# A helical minibinder against a Bacteroides DUF4406 domain-containing protein

Target sequence: MKVYIAGKITGLPYEEVKEKFTWASEQIRKLGFTPISPINKDLPYDADWHEHMVQDINLLLGCEAIYLQMDWENSKGARIEQYIAKEMGMLIIYQLPFSAWTKEEKHEPKKKT

Starting binder, 66 residues: NEEEEEELKEALEILEEIAEEMISSGSGPESRQSYVMEALEEAKKFKNPELVSSIFFNYLILLINQ

This is the structural model for those sequences.
Amino acid sequence: MKVYIAGKITGLPYEEVKEKFTWASEQIRKLGFTPISPINKDLPYDADWHEHMVQDINLLLGCEAIYLQMDWENSKGARIEQYIAKEMGMLIIYQLPFSAWTKEEKHEPKKKT
Amino acid sequence: NEEEEEELKEALEILEEIAEEMISSGSGPESRQSYVMEALEEAKKFKNPELVSSIFFNYLILLINQ
């Protein structure tokens, strides 16, 4: 199953963008799926936003699922991608904040019987 | 609403069973994929499958990183 990774890119430092998309890619791969990341494309730095958007939509339409990172609502491109994914009947996965529920699980692992 | 909360509790019970089997099997990505797909198929049976699928996927990510 190919999973497209969506999230905010424009307006963030490159290192931050690379880090969060790489983390998401690694999680998707660890679950046994194929991550498709828009940050690995061969567009020039000065490529128009529309040129990026066209290529990103092409990548999205080749996938069976979309993984929407927590900042997706702050990204016009990611909101467009979410709409397309819903209209196409793709599997929609929203990233959820782990800190609210995961901190307790990390400090008390399920080794109790 | 109360009916959605009850369904979500049932969904989490199913998820916990699948997750325990996935972790206890000690399997790699290929075996994890089958458990994750099983969870995602169960999620389709609920009134809010996008929410349930998202919960399942994120929970399973958490577990494989422990």

The site combines a helix of the target bearing W23, Q27, I28, K30 and L31, the adjoining loop residues G32 and F33, and strand residues Y67 and L91 to Y94. Target K86, Q95, L96 and W101 lie around them. The starting binder meets this surface with its second and third helices.

All structures and outcomes here are computed, with changes in binding reflecting how a structure prediction model rates each interface. Each design mutates the parent sequence, the best binder found up to that point.

## 1. V36I and L62Q

This design ranks lower than the parent sequence. Isoleucine at binder position 36 keeps valine's contacts with target L31 and F33, while Q62 stays against target F98 and also reaches W101. A polar amide may suit these aromatic neighbours less than leucine does, though either mutation could be responsible.

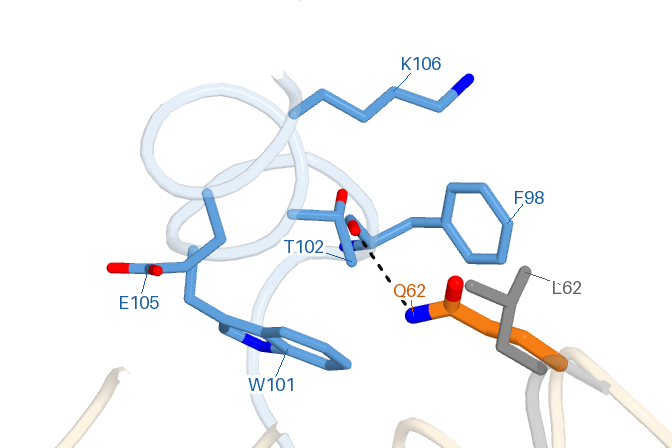
L62Q near target F98 and W101, with the old side chain gray, the new one orange and target residues blue. Here and below, any dashes link polar atoms that lie close in one sampled model; the text follows the consensus of the predictions, so the two can differ.

## 2. S34E and Y59L

The ranking is essentially unchanged, and the parent sequence stays. Neither residue at binder position 34 engages the target steadily. Binder Y59 rests on target W101, whereas leucine only grazes F98, so the tyrosine's contact appears dispensable.

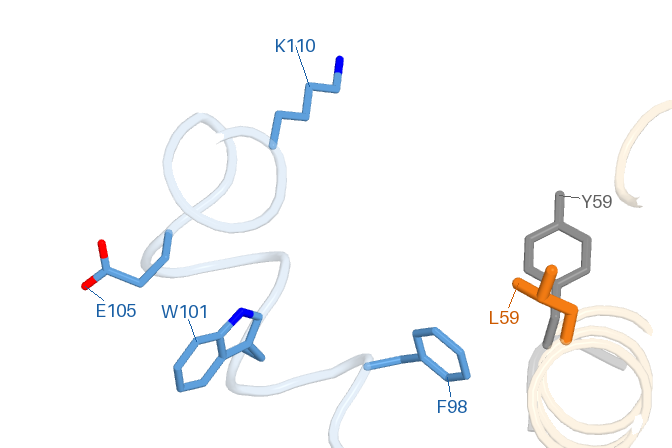
Y59L with target F98, W101 and E105.

## 3. P29I and F57E

The design is predicted to bind far worse and has no reliable placement on the target. Binder P29 is peripheral, but F57 normally nestles among target I28, L31, F33, Y67 and I93. Putting a charged carboxylate into that hydrophobic pocket is the likely cause.

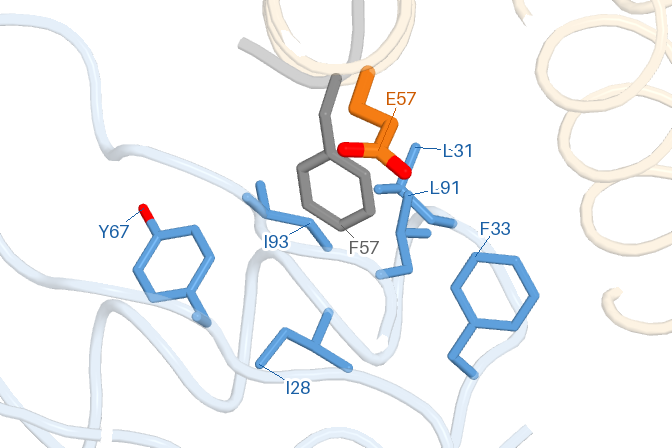
F57E among target I28, L31, F33, Y67 and I93.

## 4. E50Q and F57G

Here the modelled interface deteriorates sharply. Binder Q50 still touches target I92 but loses the salt bridge to K86. Glycine at 57 has no side chain to offer, leaving the pocket vacant and probably sacrificing much hydrophobic burial.

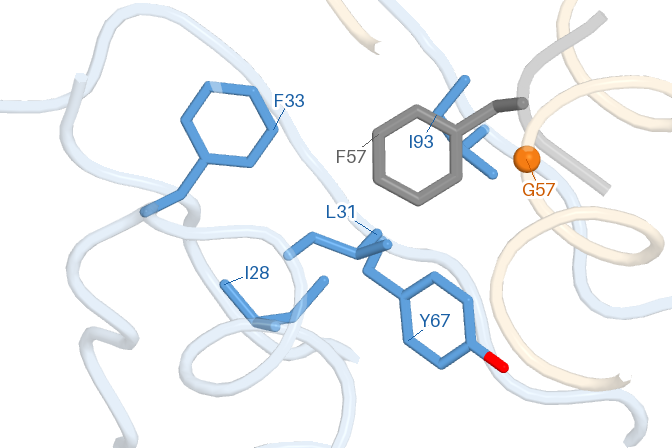
F57G with target I28, L31, F33, Y67 and I93.

## 5. S54N and F57Y

This pair ranks far worse. Binder N54 preserves serine's hydrogen bond to the backbone of target Y94, but Y57 loses touch with target I28 and Y67. Binder L40 and E50 also lose their contacts, suggesting that the added hydroxyl, the larger residue at 54, or both unseat the helices.

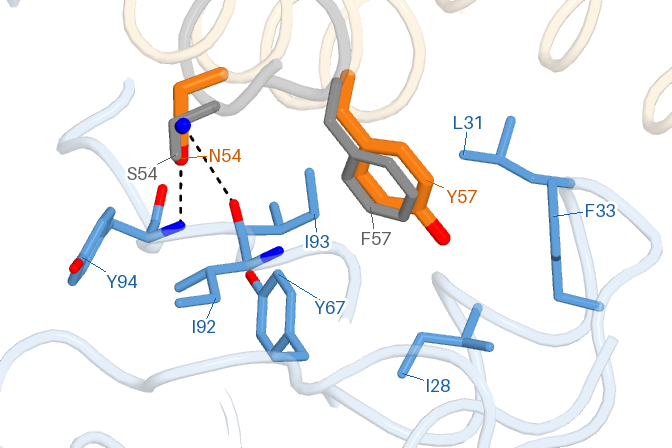
F57Y and S54N with target I28, F33, Y67, I93 and Y94.

## 6. E50H and L63K

Predicted binding holds about level, and neither mutation is kept. Binder H50 lies against target I92 without bridging to K86, and position 63 has no lasting contact before or after. The salt bridge seems to matter little, which points to F57G as the main liability in design 4.

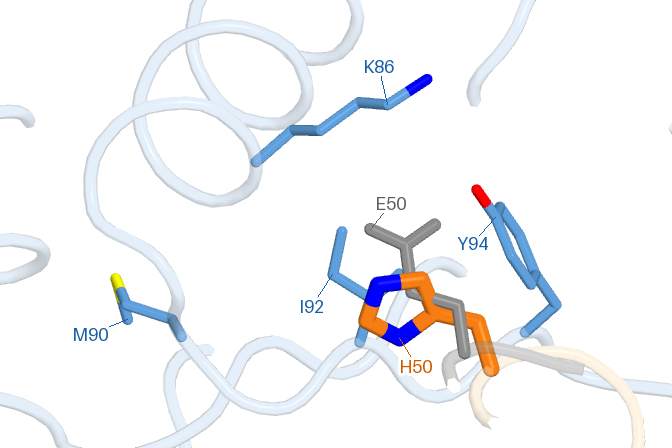
E50H beside target K86, I92 and Y94.

## 7. S54V and N58E

Together these mutations are predicted to diminish binding greatly. Valine at binder position 54 cannot make serine's side-chain hydrogen bond to the backbone of target Y94. Binder N58 bonds to the backbones of target Y94 and L96, whereas the longer glutamate keeps the L96 bond and reaches Y67 instead of Y94. Losing this hold on the strand plausibly explains the drop.

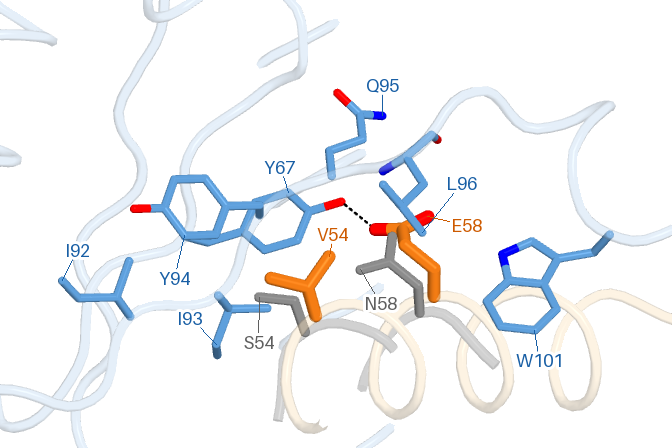
N58E and S54V with target Y67, Y94, Q95, L96 and W101.

## 8. L12F and Q33R

The modelled interface improves, and this design becomes the parent sequence. Binder L12 has no steady partner, but phenylalanine extends from the first helix onto target W101, pairing aromatic surfaces. Binder R33 retains glutamine's backbone bond to target L31 and its packing on G32 and F33, and adds a hydrogen bond to the G32 backbone. Either addition may help.

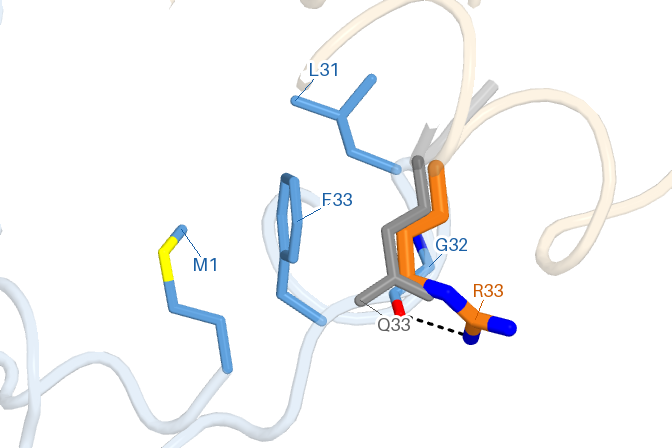
Q33R with target M1, L31, G32 and F33.

## 9. F12L and R32Q

This design is predicted to bind worse. Restoring leucine at binder position 12 gives up the packing on target W101. Binder R32 donates a hydrogen bond to the backbone of target K30 and leans on L31, while the shorter glutamine merely brushes both. The two losses cannot be weighed separately.

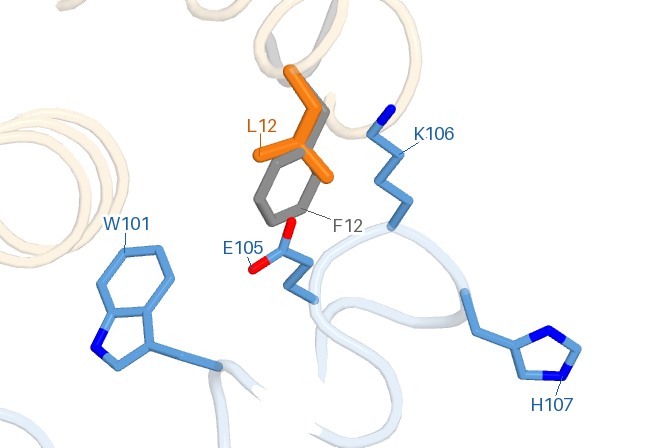
F12L near target W101 and E105.

## 10. F12Y and R33H

The result ranks lower than the parent sequence. Binder Y12 only skims target W101, and H33 keeps the other contacts of arginine but lacks its bond to the backbone of target G32. Both features gained in design 8 thus fade together.

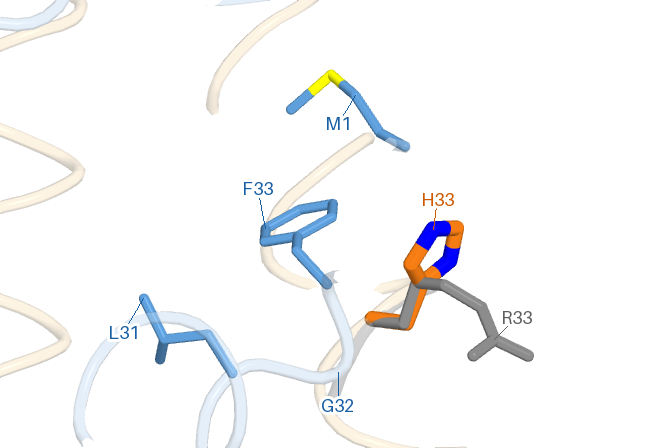
R33H beside target L31, G32 and F33.

## 11. L8R and I64L

There is no appreciable change in rank, so the parent sequence stands. Binder position 8 remains clear of the target, and L64 covers target K30 and L31 as isoleucine does, a conservative hydrophobic exchange. A new salt bridge from binder E16 to target K103 brings no net gain.

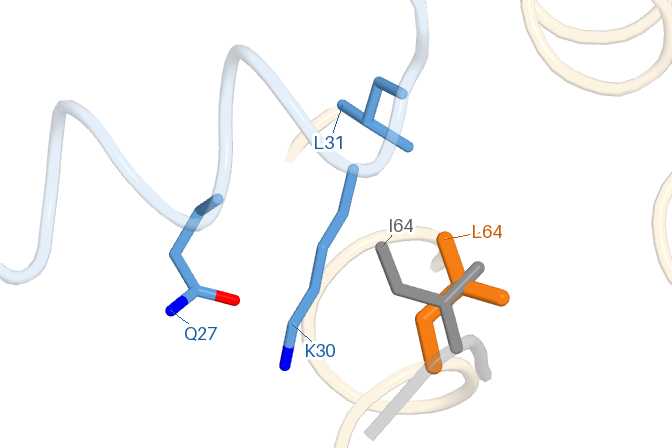
I64L with target Q27, K30 and L31.

## 12. N58D and L60A

These mutations are predicted to diminish binding. Binder position 60 hardly meets target L31 with either residue, but D58 loses the hydrogen bonds to the backbones of target Y94 and L96. Aspartate resembles asparagine in shape yet has no side-chain donor, a likely handicap beside backbone carbonyls.

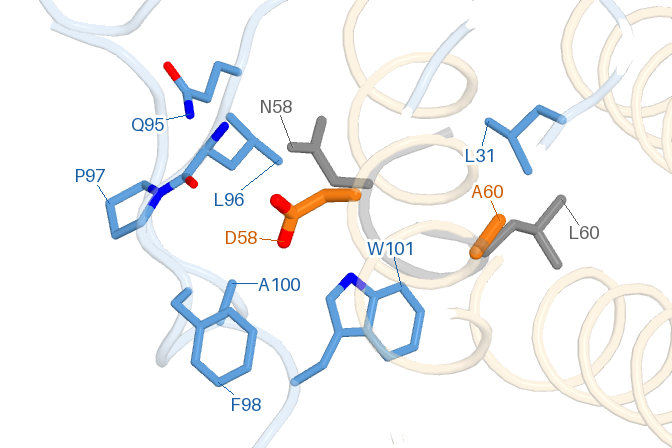
N58D and L60A with target L31, Q95, L96 and W101.

## 13. P29K and R32K

The design ranks worse. Binder position 29 stays marginal, and K32 loses arginine's bond to the backbone of target K30 along with most of its contact with L31. Positive charge alone evidently does not reproduce these interactions, although P29K may share in the decline.

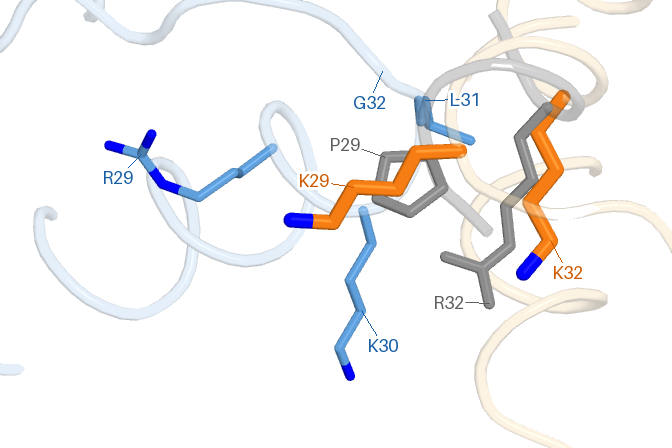
P29K and R32K beside target R29, K30, L31 and G32.

## 14. Y59G and L63Y

This pair is predicted to boost binding, and both mutations enter the parent sequence. Binder G59 scarcely touches target W101, and Y63, like the leucine before it, has no steady contact. However, binder L15 and L62 now pack against W101. Removing the ring at 59 may let them approach, and Y63 may help indirectly by arranging the binder's helices.

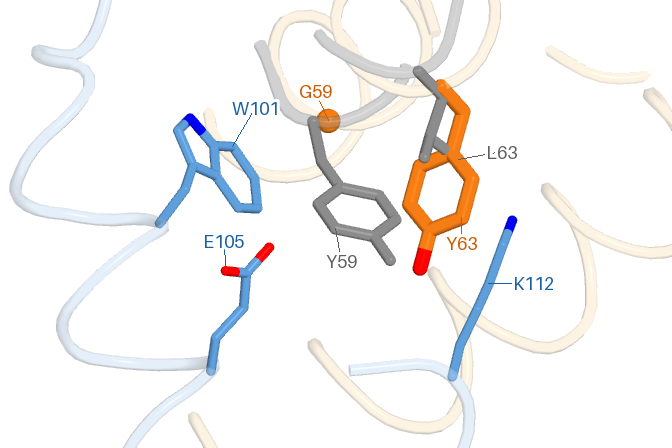
Y59G and L63Y near target W101 and E105.

## 15. S27A and R32I

The design ranks on a par with the parent sequence and is not adopted. Binder position 27 lies in a loop without steady target contact. Binder I32 packs on target L31 but makes no bond to K30, suggesting that arginine's hydrogen bond is not essential here.

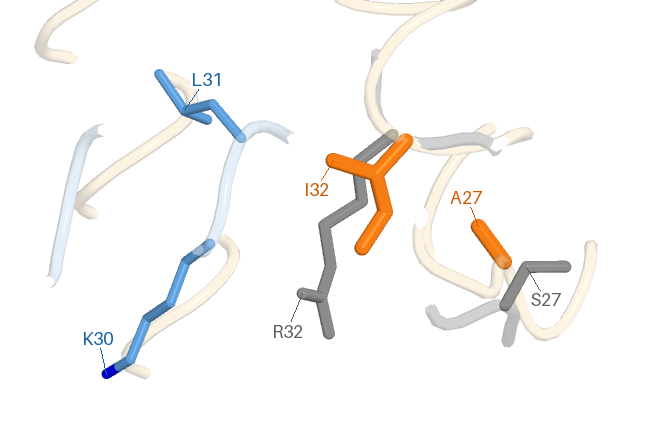
R32I and S27A with target K30 and L31.

## 16. G59W and L60S

Predicted binding becomes far worse. Binder W59 packs against target W101 and E105, and S60 moves onto target L31. Meanwhile binder L15 loses W101, and V36 and I61 lose L31. The bulky indole may crowd out better contacts, while serine may loosen the binder's own packing.

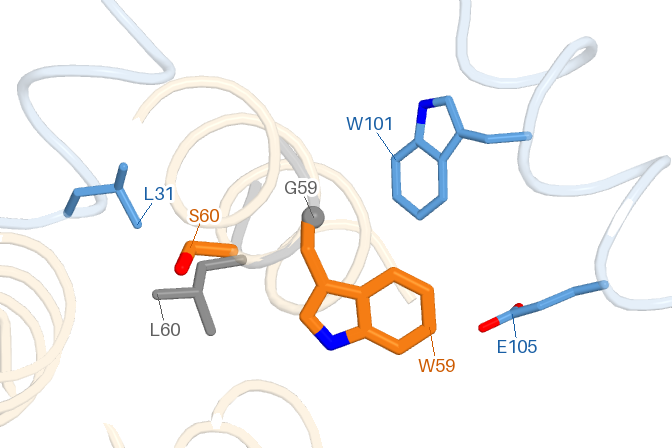
G59W and L60S with target L31, W101 and E105.

## 17. V36M and N58V

The modelled interface deteriorates. Binder M36 touches target L31 and F33 just as valine does. Binder V58 keeps only the contact with target W101, since a hydrocarbon side chain cannot hydrogen-bond to the Y94 and L96 backbones. As in designs 7 and 12, losing asparagine's bonding pattern accompanies a decline.

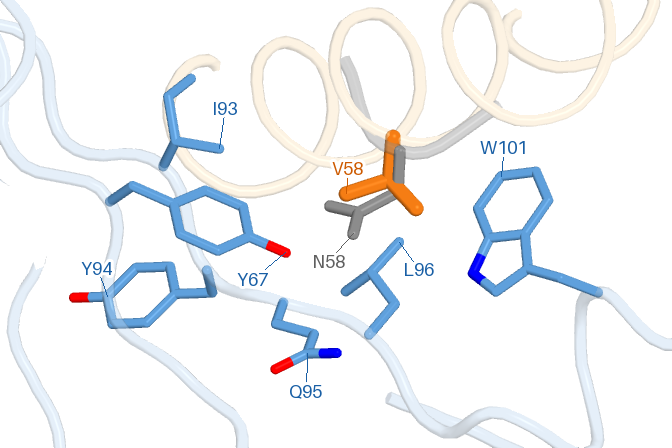
N58V with target Y94, Q95, L96 and W101.

## 18. F12Y and P29N

Predicted binding barely moves, leaving the parent sequence in place. This time binder Y12 stays packed on target W101, while N29 bonds to the backbone of target R29 and touches K30. Tyrosine can apparently serve at 12, so the decline in design 10 may owe more to R33H, though the parent sequences differ and N29 could be compensating.

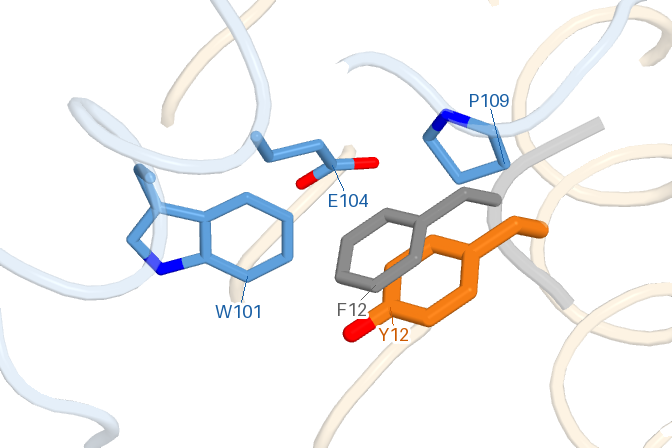
F12Y near target W101, E104 and P109.

## 19. R32M and Y63L

This design ranks far lower. Binder M32 keeps the contact with target L31 and loses the bond to K30, much like the tolerated isoleucine in design 15. Binder position 63 still has no steady target contact, yet L15 comes away from target W101. This hints at a supporting role for Y63, although direct contacts do not explain so large a drop.

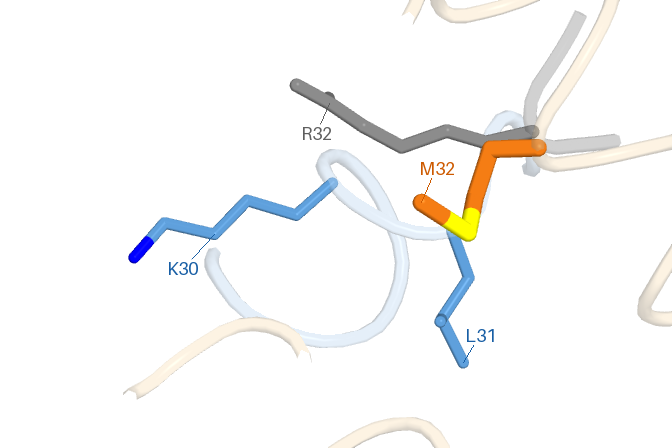
R32M beside target K30 and L31.

## What the target favors

The best binder is design 14, which carries L12F, Q33R, Y59G and L63Y. It ranks far better than the start, and its interface is predicted with confidence.

Final sequence: NEEEEEELKEAFEILEEIAEEMISSGSGPESRRSYVMEALEEAKKFKNPELVSSIFFNGLILYINQ

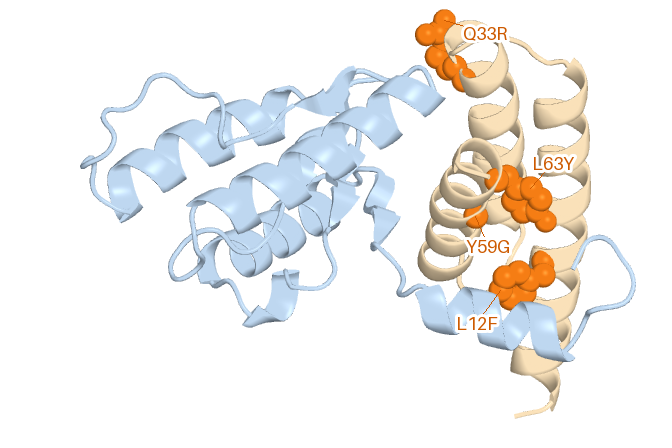
The final complex, with the target pale blue, the binder pale orange and side chains that differ from the start as orange spheres.

The predictions favor phenylalanine at binder position 57, filling the pocket of target I28, L31, F33, Y67 and I93. Designs with a charge, a gap or an added hydroxyl there all rank far lower. Alongside it they favor serine at 54 and asparagine at 58, compact polar residues that bond to the target backbone at Y94 and L96.

At the end of the target helix, they favor arginine at binder position 33, reaching the backbone of target G32. Arginine also suits 32, where isoleucine is tolerated but designs with glutamine, lysine or methionine fare worse. Hydrophobic binder residues V36, I61 and I64 cover target L31, and N65 bonds to target Q27 and K30.

Around target W101, the predictions favor an aromatic residue at binder position 12, supported by L15, I55 and L62, with glycine at 59 paired with tyrosine at 63. Tryptophan at 59 with serine at 60 is best avoided, and the salt bridge from binder E50 appears optional. Because every design changes two residues, these preferences remain inferences about individual positions.